The target is the recombination protein NinG from Pseudomonas.

Target sequence: KNQEKARKSLAQVQRQEIKVRKERLKTRADHLREAQAVFNEWVRLRDADLPCVSCGRHHDGQYHAGHYRTVGANPEIRFEPLNVWKQCAPCNTHLSGNLVNYRLSLLERIGAEKLEWLEGPHPACKHTIEEIKAIKADYREKIKELKRAAA

Starting binder: QKRKRRHVMEYIRWLIRRIALIIRLLENGNLSPGRKRAYIIQLREFAEELEEAIKELERVIEEEAQ

In silico complex, binder last:
Amino acid sequence: KNQEKARKSLAQVQRQEIKVRKERLKTRADHLREAQAVFNEWVRLRDADLPCVSCGRHHDGQYHAGHYRTVGANPEIRFEPLNVWKQCAPCNTHLSGNLVNYRLSLLERIGAEKLEWLEGPHPACKHTIEEIKAIKADYREKIKELKRAAA
Amino acid sequence: QKRKRRHVMEYIRWLIRRIALIIRLLENGNLSPGRKRAYIIQLREFAEELEEAIKELERVIEEEAQ
């Protein structure tokens, strides 16, 4: 009994040490990827009852968090909730026609004023690792809130 | 069955709203020629989708009558 409790306690300490070591080794890109994954999960939960933003259909398959303005060209708004909506896999991989439909959805969902802001220029912003961690933590909490409301 | 019919009906309503929106945007006259062409293409695509969605609705209704 005492040996088994000591083994579980040692295992917990070892897991924590591995976690700290992995966190220390993460690059900024690693932190962005993790924060983006959490943010994208929140988007899919926020939009759970909505159809695909581009095609307007409900699908049985996997949904993505599709960016209206691309991350590559618009890193400043990669975590902007108005820029990212639930999108089916086929529409997420299309390069043209579905952006027209995406924009029409945004006109309906957020209105012309917010859409024009979204399409306009944004101040240059390079998130620090600290800011990225804060974004991840913030959206992880928002996910918990949505799951409690859905339960 | 009921879920399938509800989704088909939602899609038809969505298509109708989208067509109406495009018509309003074209009526306002503030569009570039490129944007106008894109909207016309999209209208044709929505018309095809609407016809197919109506056929799907017909099938769902026929299946429910069985």

All the structures and effects described here are computed predictions for the binding interface, not measurements.

The first design, Glu10Thr+Trp14Tyr, is predicted to bind more weakly than the starting binder. Both edits sit in the binder's first helix, facing a target loop, where Glu10 hydrogen-bonds to His58 and Trp14 packs against Cys55 and Gly56. The smaller replacements may not reach as well, but the new complex cannot be modelled reliably, and neither edit can be singled out.

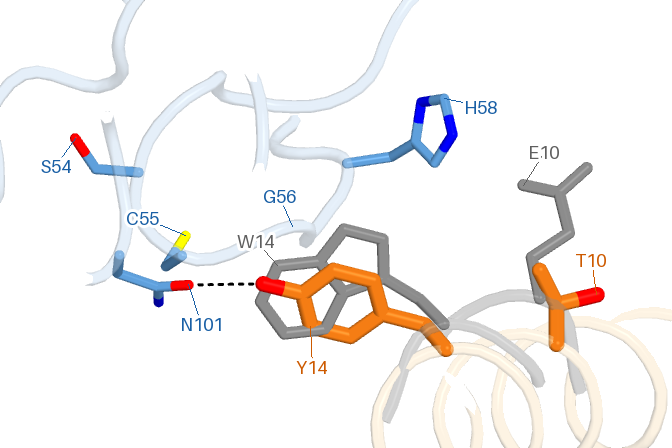
Glu10Thr+Trp14Tyr beside target Cys55, Gly56 and His58, with old side chains in gray, new ones in orange and target residues in blue. Here and below, any dashes link polar atoms that lie close in one sampled model; the text counts only contacts that most of the models share.

Arg18Ile+Ala38Val also scores below the starting binder, which remains the current lead. Arg18 is closely engaged with a target helix: it hydrogen-bonds to the Asn101 backbone and Ser105, packs on Leu104 and Ser105, and forms a salt bridge with Glu108. Isoleucine can supply none of those polar bonds. That is a plausible cause, though no dependable pose emerges and the edit at Ala38, which grazes target Val100, may contribute.

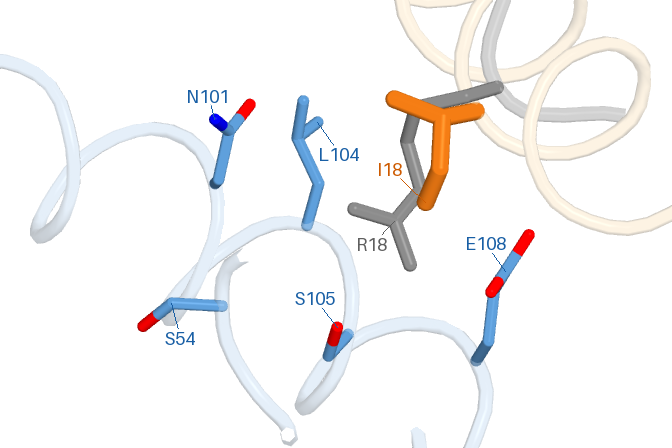
Arg18Ile overlaid on the earlier pose, with target Asn101, Leu104, Ser105 and Glu108.

With Ile22Leu, predicted binding is about the same. Either side chain packs against target Leu104 from the first helix, as suits a swap between hydrophobic residues of equal size. The binder's Tyr39 loses its own contact with Leu104, at no evident cost.

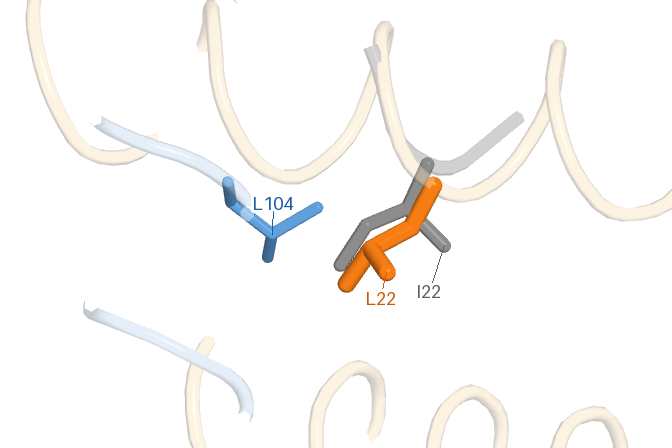
Ile22Leu next to target Leu104.

Arg18Gln is a poorer predicted binder, and its placement on the target is uncertain. Glutamine can still donate hydrogen bonds, but it is shorter than arginine and has no charge to pair with target Glu108. Since this edit stands alone, it suggests that polarity is not enough here, and that reach, positive charge or both matter.

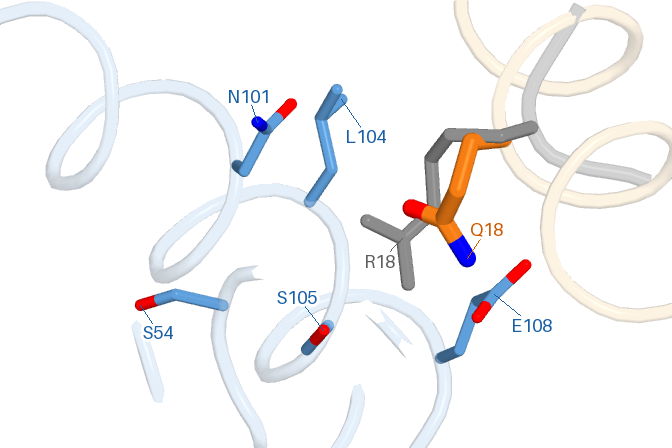
Arg18Gln overlaid on the earlier pose, with target Asn101, Ser105 and Glu108.

The calculation disfavors Glu10Leu+Arg17Asp. Leucine cannot make Glu10's hydrogen bond to target His58, while aspartate puts a negative charge where Arg17 just brushes the target's negatively charged Glu108. Either could hurt, and there is no trustworthy model of the complex to separate them.

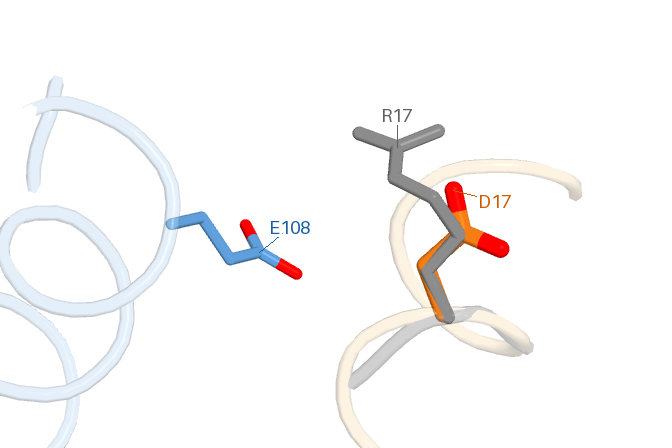
Arg17Asp overlaid on the earlier pose, near target Glu108.

Trp14Phe+Gln42Thr scores level with the current lead. Phenylalanine keeps tryptophan's packing on target Cys55 and Gly56, so a smaller aromatic ring appears adequate. On the second helix, Gln42 had packed against and hydrogen-bonded to target Asn101, whereas threonine only skims Asn101 and Val100. The binder's Arg17 now packs on target Glu108, so small gains and losses may be cancelling.

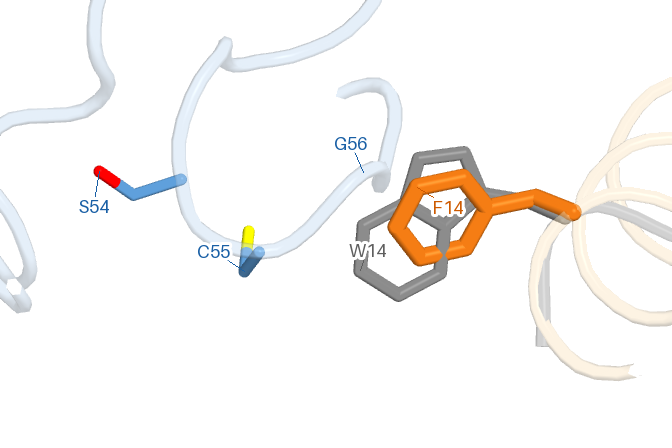
Trp14Phe against target Ser54, Cys55 and Gly56.

Glu56Trp is predicted to bind more weakly. Glu56, on the binder's second helix, forms a salt bridge with Arg57 in the target loop. Tryptophan can stack against arginine in other settings, but here it yields no reliable pose, which suggests that the charge pairing is worth more than a large ring.

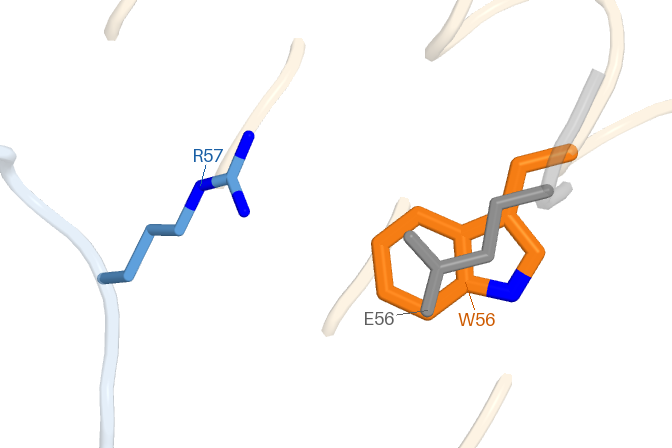
Glu56Trp beside target Arg57.

Ile22Val makes no clear difference to the prediction. Valine is a carbon smaller but still packs on target Leu104, and the binder's Phe46 gains a contact with that leucine too. Position 22 seems content with any of the branched hydrophobic side chains tried, and Ile22 stays.

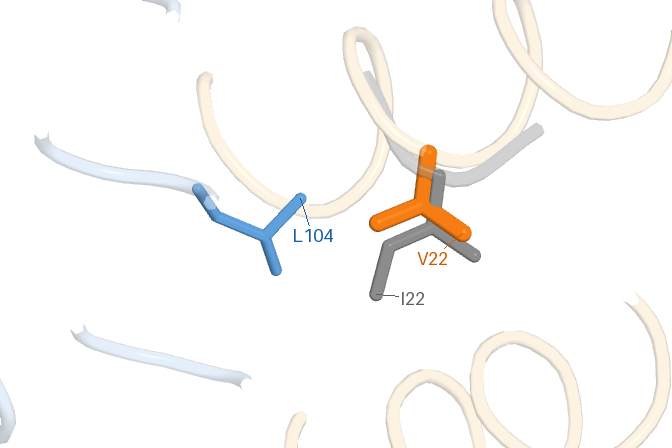
Ile22Val next to target Leu104.

Tyr11Asn scores below the current lead. Tyr11 lies against Gly56 and Arg57 of the target loop, where glycine's lack of a side chain lets a flat ring approach the backbone. Small, polar asparagine probably cannot cover that surface, though the calculation fails to settle on a pose that would show it.

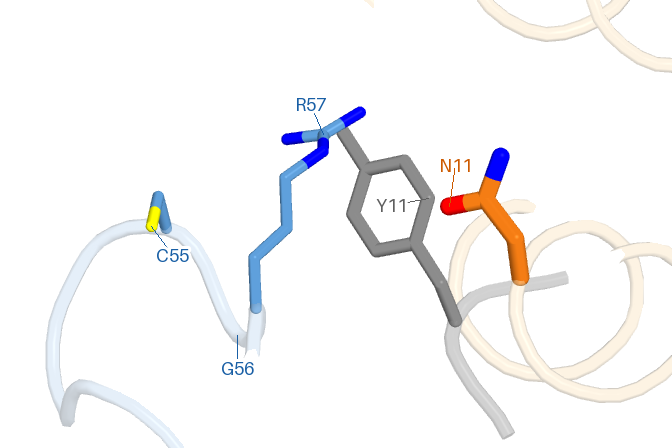
Tyr11Asn beside target Cys55, Gly56 and Arg57.

Ile23Glu+Ala47Lys is predicted to bind more tightly and becomes the current lead. Neither position, one on each binder helix, touches the target consistently before or after, and Arg18 even loses its packing on target Ser105. The contacts do not explain the gain. The new charged residues might help the binder's own fold, but that is speculation, and both edits are carried forward together.

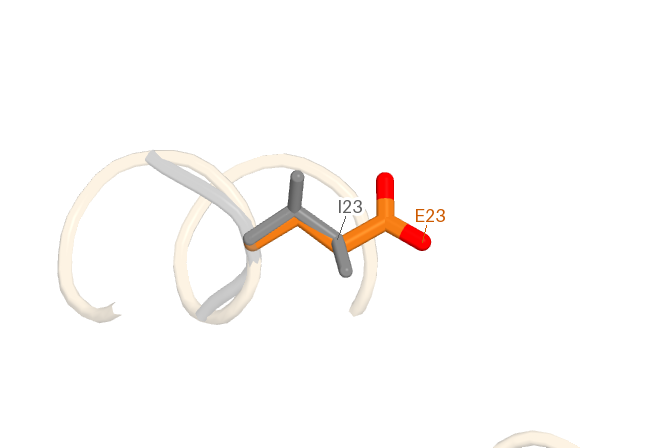
Ile23Glu, with no target residue close enough to be drawn.

On this new background, Tyr11Asn+Leu25Lys is a far poorer predicted binder, with no reliable pose. It again removes the ring from target Gly56 and Arg57, and it also puts a charge where Leu25 packs against target Leu107. Lysine is an unlikely partner for that hydrophobic spot, but Tyr11Asn was already disfavored alone, so the lysine's share is unknown.

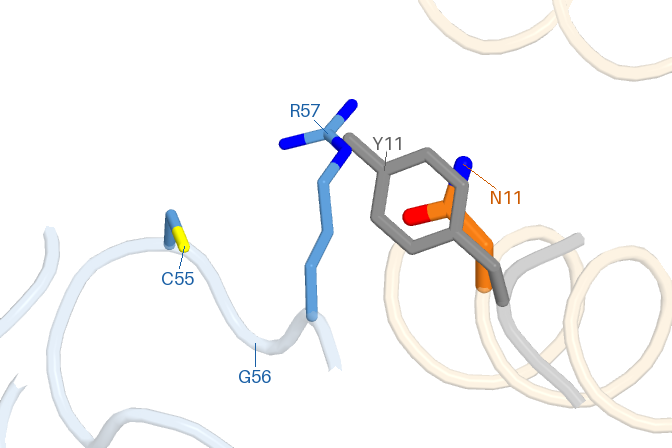
Tyr11Asn with target Cys55, Gly56 and Arg57.

Leu21Ile is disfavored relative to the current lead. Leu21 packs against Leu104 and Glu108 on the target helix, while isoleucine makes only glancing contact with them. The two side chains are the same size, but isoleucine branches nearer the backbone. Shape therefore appears to matter more here than at neighboring position 22.

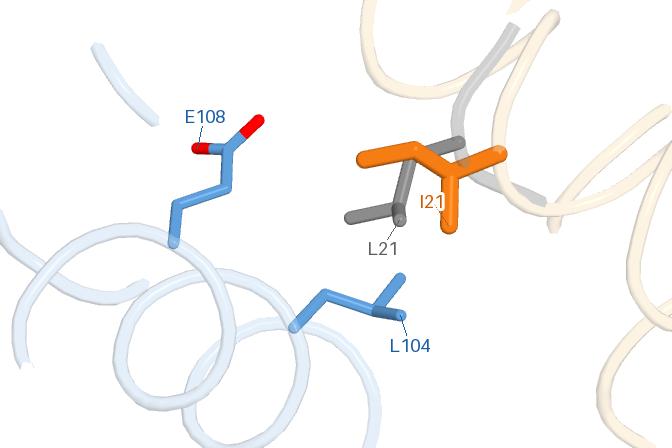
Leu21Ile facing target Leu104 and Glu108.

Gln42Arg leaves predicted binding essentially unchanged. Arginine keeps a hydrogen bond to target Asn101, and its packing shifts from that residue to Val100. Together with the earlier threonine, this suggests a forgiving position, and the lead keeps its glutamine.

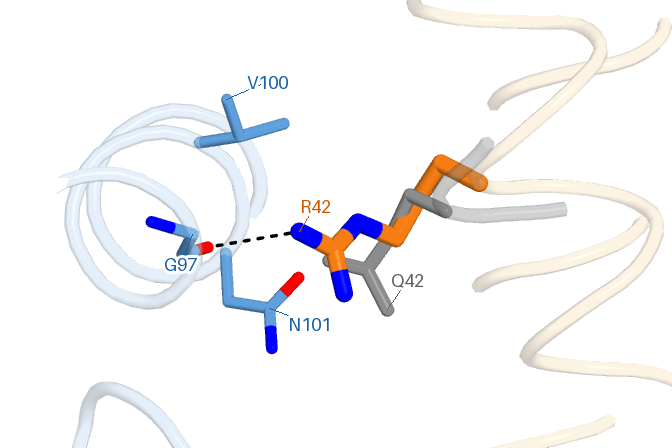
Gln42Arg near target Gly97, Val100 and Asn101.

Glu56Phe scores far below the current lead and cannot be placed on the target with confidence. Like tryptophan, phenylalanine gives up the salt bridge to target Arg57. With both aromatic replacements disfavored on their own, the likeliest reading is that this site needs an acid.

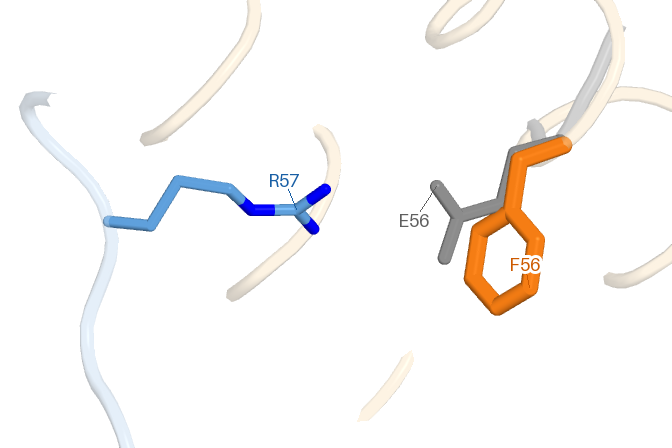
Glu56Phe overlaid on the earlier pose, beside target Arg57.

Glu49Gln is predicted to bind much more weakly, and it too lacks a dependable pose. Glu49, on the second helix, has no consistent target contact, so no lost bond accounts for this. The edit keeps the shape and removes the charge, which might matter for longer-range attraction to the positively charged target or for the binder's own structure.

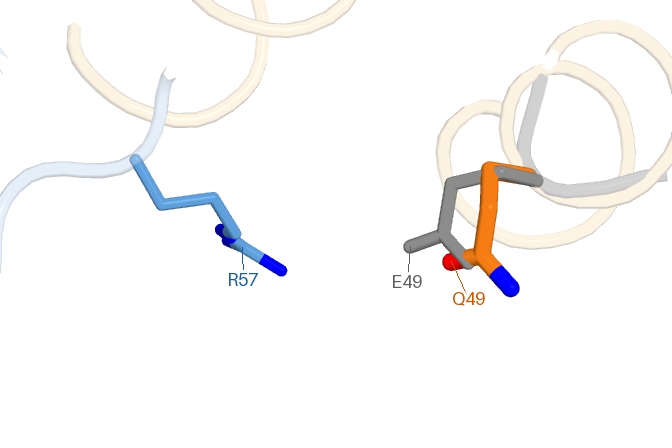
Glu49Gln overlaid on the earlier pose, with target Arg57.

The calculation strongly disfavors Glu10Gln+Tyr11Leu. In the current lead, Glu10 only grazes target His58, while Tyr11 still packs on Gly56 and Arg57. Losing the flat ring is a reasonable suspect, given the result for Tyr11Asn, but the pose is unresolved and the lost charge at position 10 could also count.

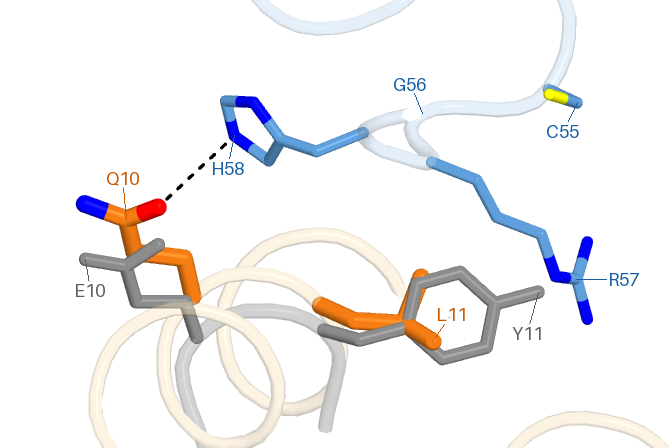
Glu10Gln+Tyr11Leu along target Cys55, Gly56, Arg57 and His58.

Arg17Phe+Leu21Phe is also a much poorer predicted binder. In the current lead, Arg17 forms a salt bridge with target Glu108, and Leu21 fits against Leu104 and Glu108. The edits remove that charge pair and put a bulky ring in a position that seems sensitive to shape. Without a credible pose, their effects cannot be told apart.

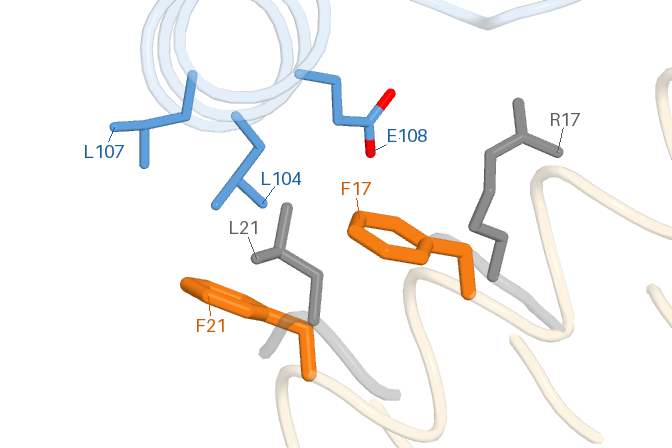
Arg17Phe+Leu21Phe facing target Leu104, Leu107 and Glu108.

Phe46Ser is predicted to bind far more tightly and becomes the current lead. Phe46, on the second helix, had packed against target Asn101, whereas serine makes no lasting target contact. Meanwhile the binder's Arg18 gains a further hydrogen bond to Asn101, and Ala38 now packs on target Val100. The ring may have been crowding a polar residue, so that removing it lets its neighbors settle into better contacts.

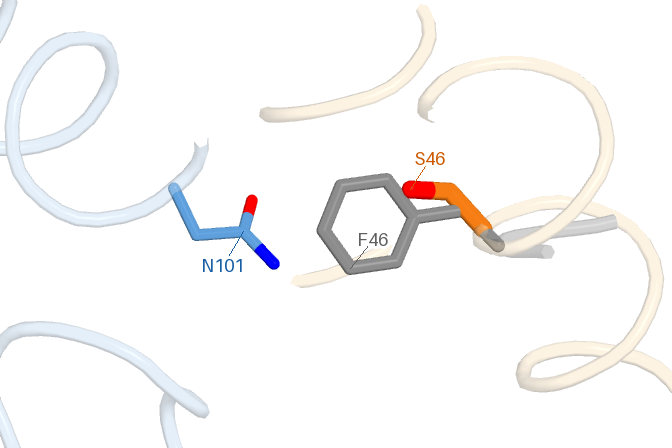
Phe46Ser beside target Asn101.

The best design overall is Ile23Glu+Phe46Ser+Ala47Lys, which scores far above the starting binder and has a confidently predicted interface.

Final binder: QKRKRRHVMEYIRWLIRRIALIERLLENGNLSPGRKRAYIIQLRESKEELEEAIKELERVIEEEAQ

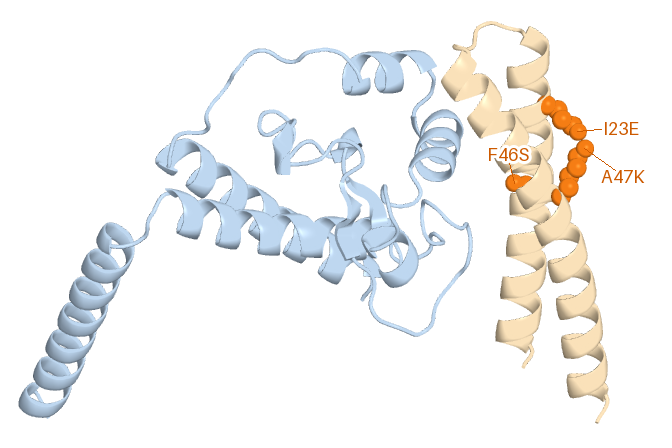
The final complex, with the target in pale blue, the binder in pale orange and the side chains that differ from the start as orange spheres.

The predictions favor a binder that engages both the target's Cys55 to His58 loop and its helical surface from Val100 to Glu108. At the loop, they favor aromatic rings at binder positions 11 and 14, with tyrosine at 11 and tryptophan or apparently phenylalanine at 14, along with Glu56 opposite target Arg57. Binder His7 and Glu10 meet target His58, though neither was changed on its own.

On the helical surface, the calculation favors Arg18 reaching target Asn101, Ser105 and Glu108. Hydrophobic contacts lie alongside it: Leu21 and a branched side chain at 22 against target Leu104, Leu25 against Leu107, and Ala38 and Tyr39 against Val100. Position 42 tolerates several polar residues, while position 46 does much better with small serine than with phenylalanine.

The changes to avoid, by these predictions, are replacing Arg18 with a shorter neutral residue, losing the ring at 11, reshaping Leu21 and removing the acid at 49 or 56. Residues without steady target contacts also deserve attention, since the calculation favors keeping Glu49 and adding Glu23 and Lys47 as a pair.